Biochemist: A methionine on one helix of our target has binder side chains gathered around it. The target is tRNA(adenine(34)) deaminase from the Bacteroidota/Chlorobiota group: MNEHSIFMRRCMELAEIARQRGDSPVGSVLVLDGQIIAEGIEGGKTHRDITYHAEIEAIRQATEKLSSQDLSACTMYTTHEPCIMCSYVIRHTRISSVVMAITTGDIGGSSSAYPLLKDITIKKWGPPPELIELTS

The starting design is a 77-residue minibinder: GLSPAERRRYRARAERAAERAFRAGDRARLRRIFREAERVFREPRSDEAGLFLKIAMLIGDEALEIRVYKRYYHQYR

Structural biologist: That is target M12. Structures and binding changes here are all computed predictions, not laboratory measurements. Each round mutates the incumbent, the best binder so far, and is compared with it.

Biochemist: Round one is M57S, in binder helix 3. The methionine rests against target M12.

Structural biologist: Predicted binding is weaker, and the binder cannot be placed reliably. Serine is probably too small and polar to replace that hydrophobic contact.

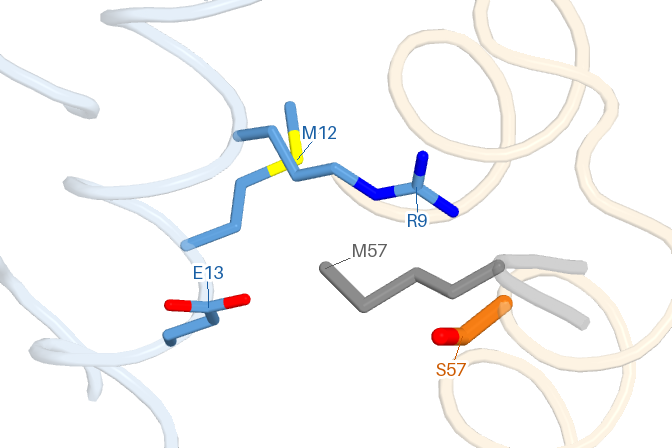
M57S near target R9, M12 and E13, with the old side chain gray, the new one orange and target residues blue. The close-ups each come from a single predicted structure, whose polar contacts are dashed; some don't hold up in repeat predictions, and the text doesn't count them.

Biochemist: What about E62R, in helix 4? The glutamate touches target S5 and hydrogen-bonds to it.

Structural biologist: It ranks about the same. Arginine touches S5 without the hydrogen bond, suggesting that neither that bond nor the negative charge is essential.

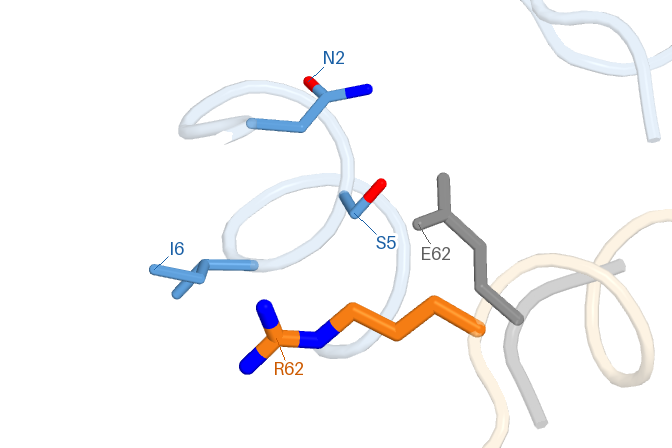
E62R beside target N2, S5 and I6.

Biochemist: Round three combines G50Y, Y76L and R77Q. G50 grazes target E16 and R19, and Y76 lies on target P25. R77 contacts target V26 and H53 and forms salt bridges with E42 and E55.

Structural biologist: This scores far below the incumbent, with no dependable binding arrangement. Losing the salt bridges or crowding the glycine's space could explain it, but the mutations cannot be separated.

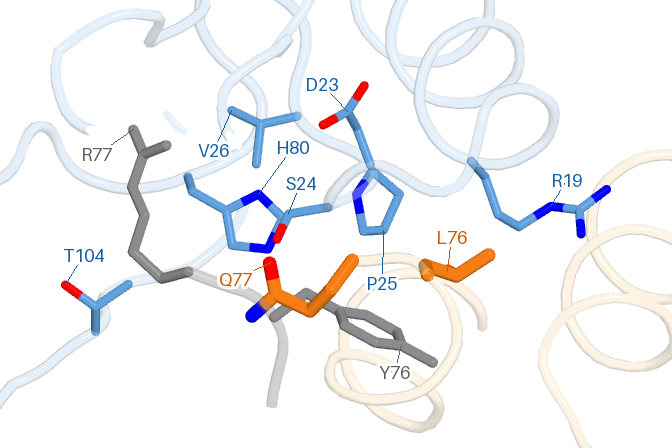
R77Q and Y76L, laid onto the earlier design's pose, with target R19, D23, S24, P25, V26, H80 and T104.

Biochemist: And E62D, shortening the glutamate that bonds to target S5?

Structural biologist: It ranks better and becomes the incumbent. Aspartate keeps the S5 contact without the hydrogen bond. A shorter side chain may fit more easily, though the contacts leave the gain unexplained.

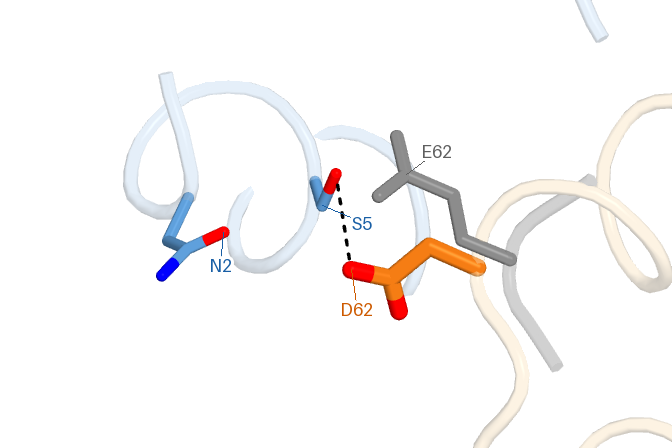
E62D beside target N2 and S5.

Biochemist: Next is K70N. The lysine pairs with target E133 and hydrogen-bonds to the target backbone at A101 and L134.

Structural biologist: Predicted binding is essentially unchanged, so lysine stays. Asparagine only skims that patch, which suggests those bonds contribute less than their appearance implies.

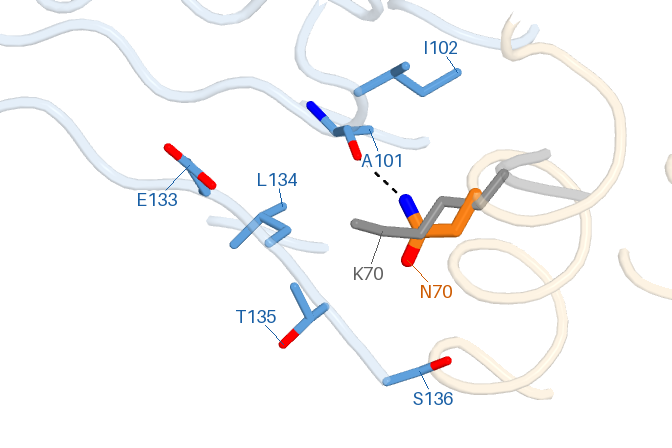
K70N with target A101, I102 and E133 through S136.

Biochemist: How does I66T fare? This helix 4 isoleucine sits against target L134 and S136.

Structural biologist: It ranks worse. Threonine holds S136 but loses L134, probably because it offers that leucine less hydrophobic surface.

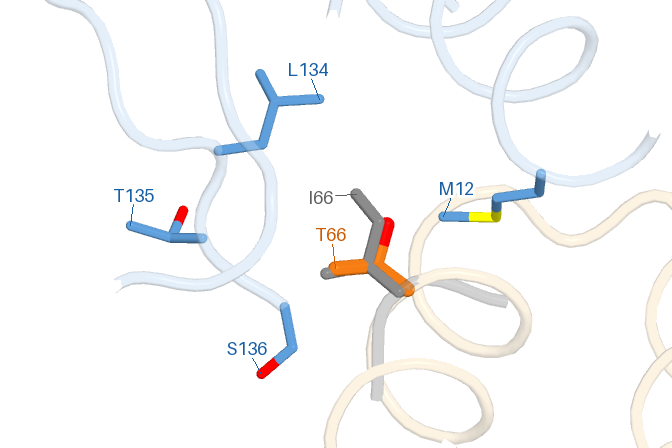
I66T with target M12, L134, T135 and S136.

Biochemist: Y69F removes a hydroxyl on the same helix. The tyrosine nestles among target M12, A15, T79, H80 and I102, and hydrogen-bonds to the backbone of P25.

Structural biologist: Predicted binding is stronger, and Y69F joins D62 in the incumbent. The ring keeps its neighbours while the hydrogen bond goes. This largely nonpolar pocket may not repay the cost of stripping water from a hydroxyl.

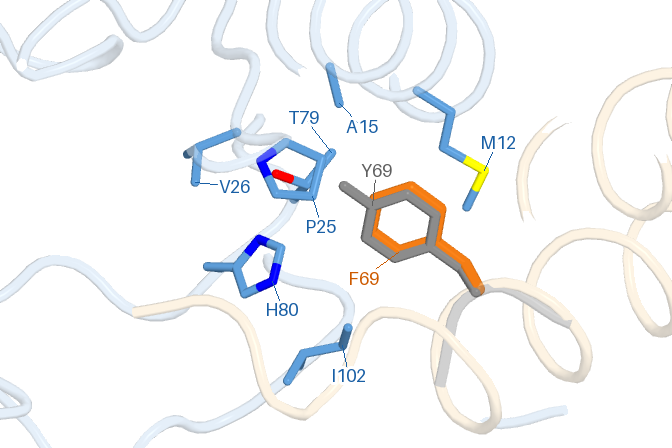
Y69F among target M12, A15, P25, V26, T79, H80 and I102.

Biochemist: Round eight brings G50Y, K70L and Y73I. G50 is near target E16 and R19, while K70 has its earlier bonds and touches target I102. Y73, in the binder's tail, lies on target P25 and hydrogen-bonds to E16 and, through its own backbone, H80.

Structural biologist: The variant ranks far worse, and its placement is uncertain. G50Y appears in another large drop, hinting that there is little room there, but losing the ring at 73 could also be responsible.

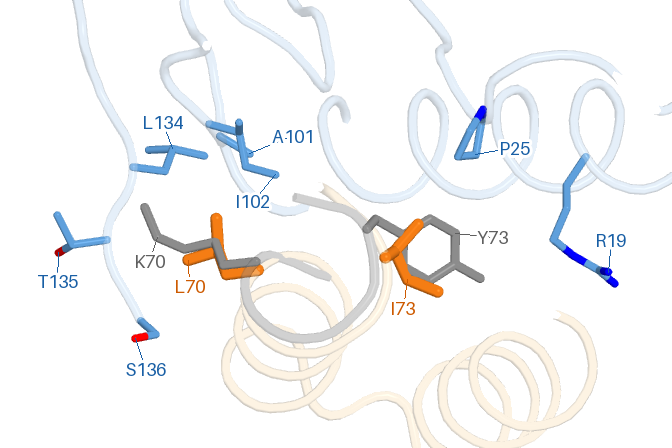
K70L and Y73I with target R19, P25, A101, I102 and L134 through S136.

Biochemist: What of E65K, R67Q and Y73R together? E65 forms a salt bridge with target R9, R67 brushes target S136, and Y73 sits as before.

Structural biologist: Predicted binding is much weaker, and no trustworthy complex emerges. New positive charges near target R9 and R19 could be repelled, although no mutation is isolated.

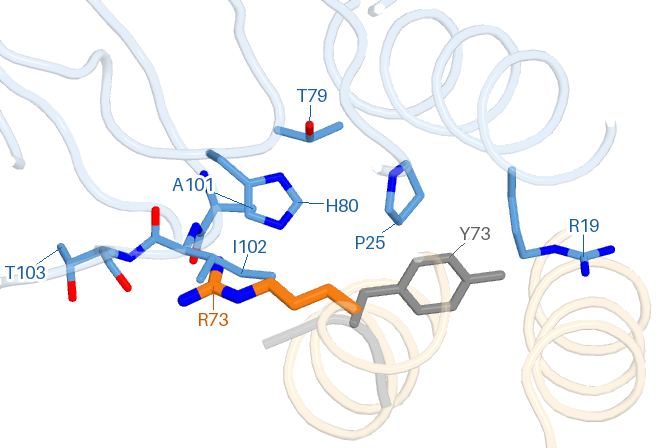
Y73R, laid onto the earlier design's pose, with target R19, P25, T79, H80 and A101 through T103.

Biochemist: Round ten is M57S, I59T and Y73A. M57 now spans target R9, M12 and E13, I59 has no consistent partner, and Y73 still covers target P25.

Structural biologist: It scores far below the incumbent, without a reliable placement. M57S already hurt alone, and removing the tyrosine ring plausibly takes away further packing.

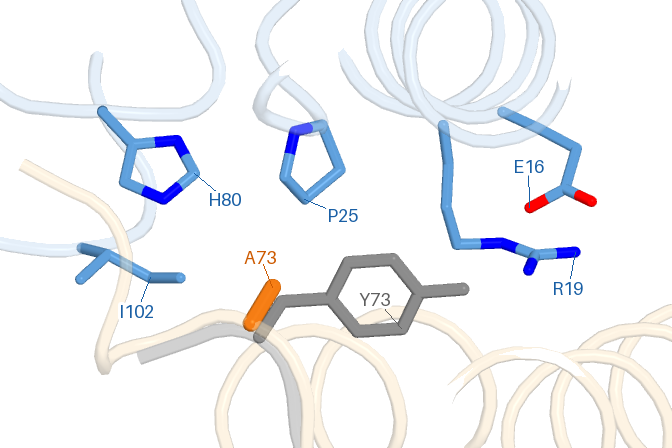
Y73A with target E16, R19, P25, H80 and I102.

Biochemist: And I66L, at the isoleucine against target L134 and S136?

Structural biologist: That scores above the incumbent and is carried forward. Leucine keeps both contacts and adds target T135. Taken with threonine's result, this suggests the position needs hydrophobic bulk and prefers branching farther from the backbone.

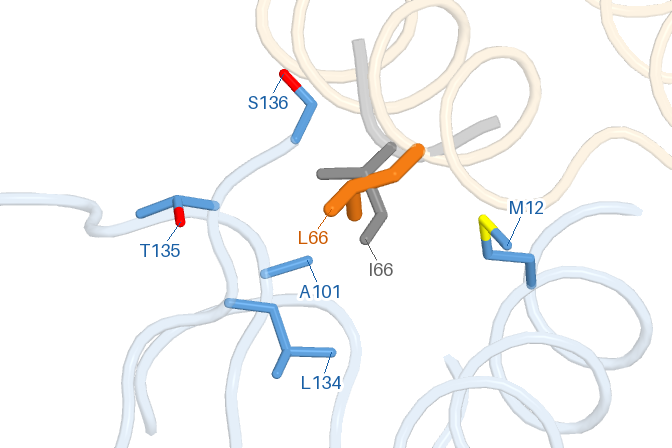
I66L with target M12, A101, L134, T135 and S136.

Biochemist: L53Q changes a helix 3 leucine that leans on target M12. What happens?

Structural biologist: It ranks far worse. Glutamine hydrogen-bonds to the M12 backbone, but the salt bridges from binder D47 to target R19 and binder K70 to target E133 disappear. A polar group here may unsettle how the whole binder sits.

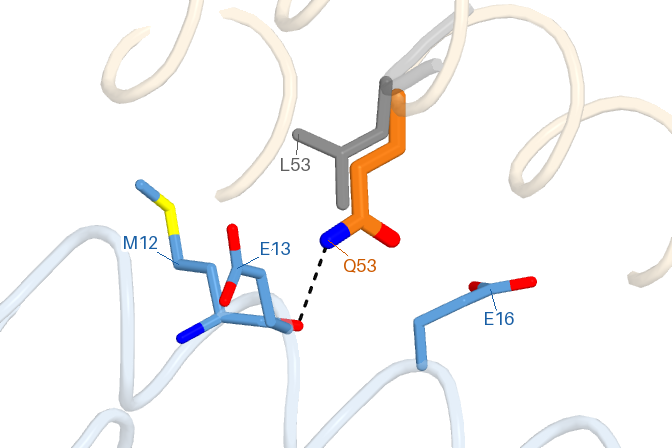
L53Q beside target M12, E13 and E16.

Biochemist: Then D47N, neutralizing the aspartate paired with target R19?

Structural biologist: The ranking hardly moves, and aspartate stays. Asparagine hydrogen-bonds to R19, apparently an adequate substitute for the salt bridge.

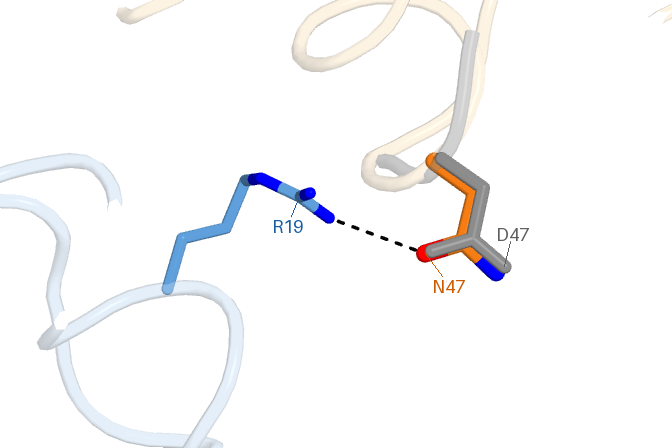
D47N beside target R19.

Biochemist: What about E38Q, in helix 2, where the glutamate has no lasting contact with the target?

Structural biologist: It scores about level and is not kept. Glutamine finds no steady partner either, which probably explains that. Binder L53 also loses touch with target M12, at no evident cost.

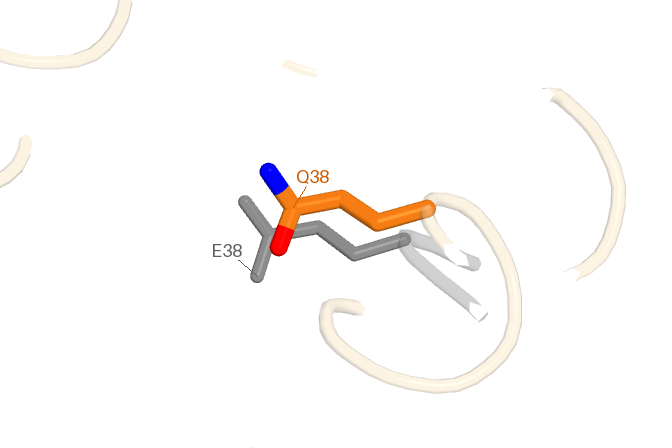
E38Q, with no target residue close enough to draw.

Biochemist: Round fifteen combines L53E, K70Y and Y76H. L53 touches target M12, K70 engages target A101, I102, E133 and L134, and Y76 now only grazes target P25.

Structural biologist: Predicted binding is far weaker, with no convincing arrangement. A charge at 53 is a reasonable suspect given L53Q, but the other mutations may contribute.

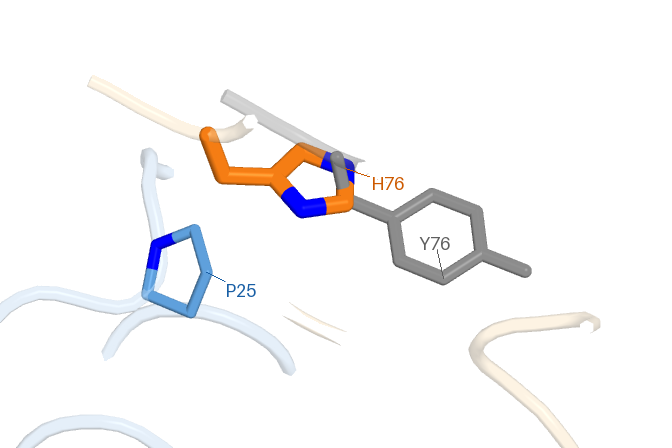
Y76H beside target P25.

Biochemist: Round sixteen combines E38Q, D62S and Y73F. E38 has no regular partner. D62 now touches target M1 and S5 and pairs with R9, while Y73 lies against target R19 and P25 and hydrogen-bonds to E16.

Structural biologist: It ranks better, and all three are kept. Serine scarcely reaches M1 and S5. Phenylalanine loses the E16 bond, stays against R19 and P25, and shows the backbone bond to target H80 seen earlier. Binder L53 again leaves target M12. E38Q alone was neutral, so the smaller residue at 62 or the less polar ring at 73 seems likelier to help, but neither is isolated.

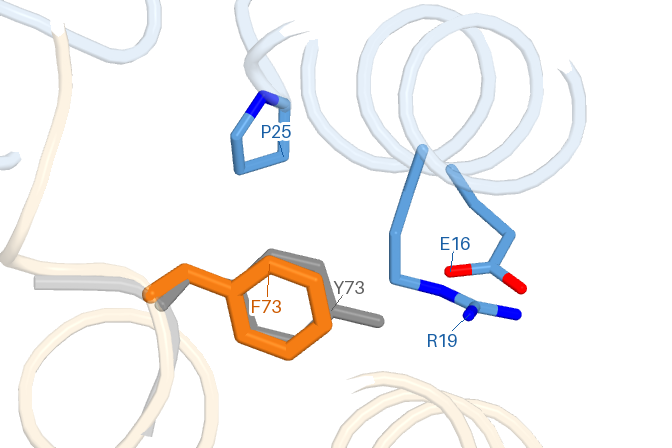
Y73F with target E16, R19 and P25.

Biochemist: Which design is best overall?

Structural biologist: That one, carrying E38Q, E62S, I66L, Y69F and Y73F. It ranks far better than the start, and its predicted interface is confident: GLSPAERRRYRARAERAAERAFRAGDRARLRRIFREAQRVFREPRSDEAGLFLKIAMLIGDSALELRVFKRYFHQYR

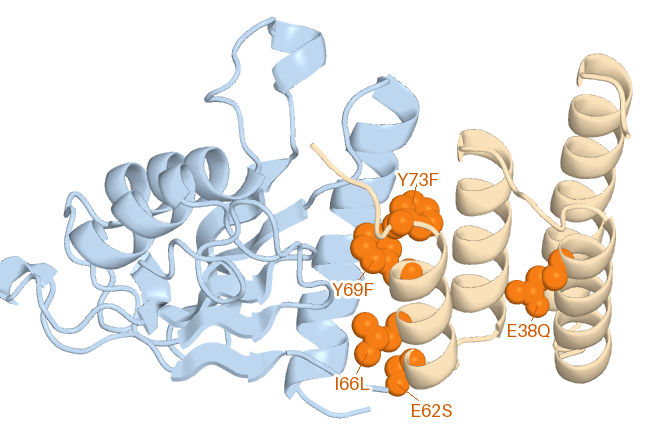
The final complex, with the target pale blue, the binder pale orange and side chains that differ from the start as orange spheres.

Biochemist: So what does this target want from a binder?

Structural biologist: The predictions favor well-fitted hydrophobic side chains: phenylalanine at 69 in the pocket around target M12, H80 and I102, leucine at 66 along target L134 through S136, and methionine at 57 over target M12. They also favor a short residue at 62 and, judging only from combined mutations, an aromatic ring at 73 against target R19 and P25.

Around that core, binder D47 meets target R19, though a neutral hydrogen-bonding residue serves about as well, and position 70 tolerates asparagine. Binder E65 pairs with target R9, and binder R77 with target E42 and E55, but neither is tested alone.

The predictions argue against polar replacements at 53, 57 and 66, even though L53's direct contact comes and goes. More tentatively, they disfavor bulk at 50 and positive charge facing the target's arginines.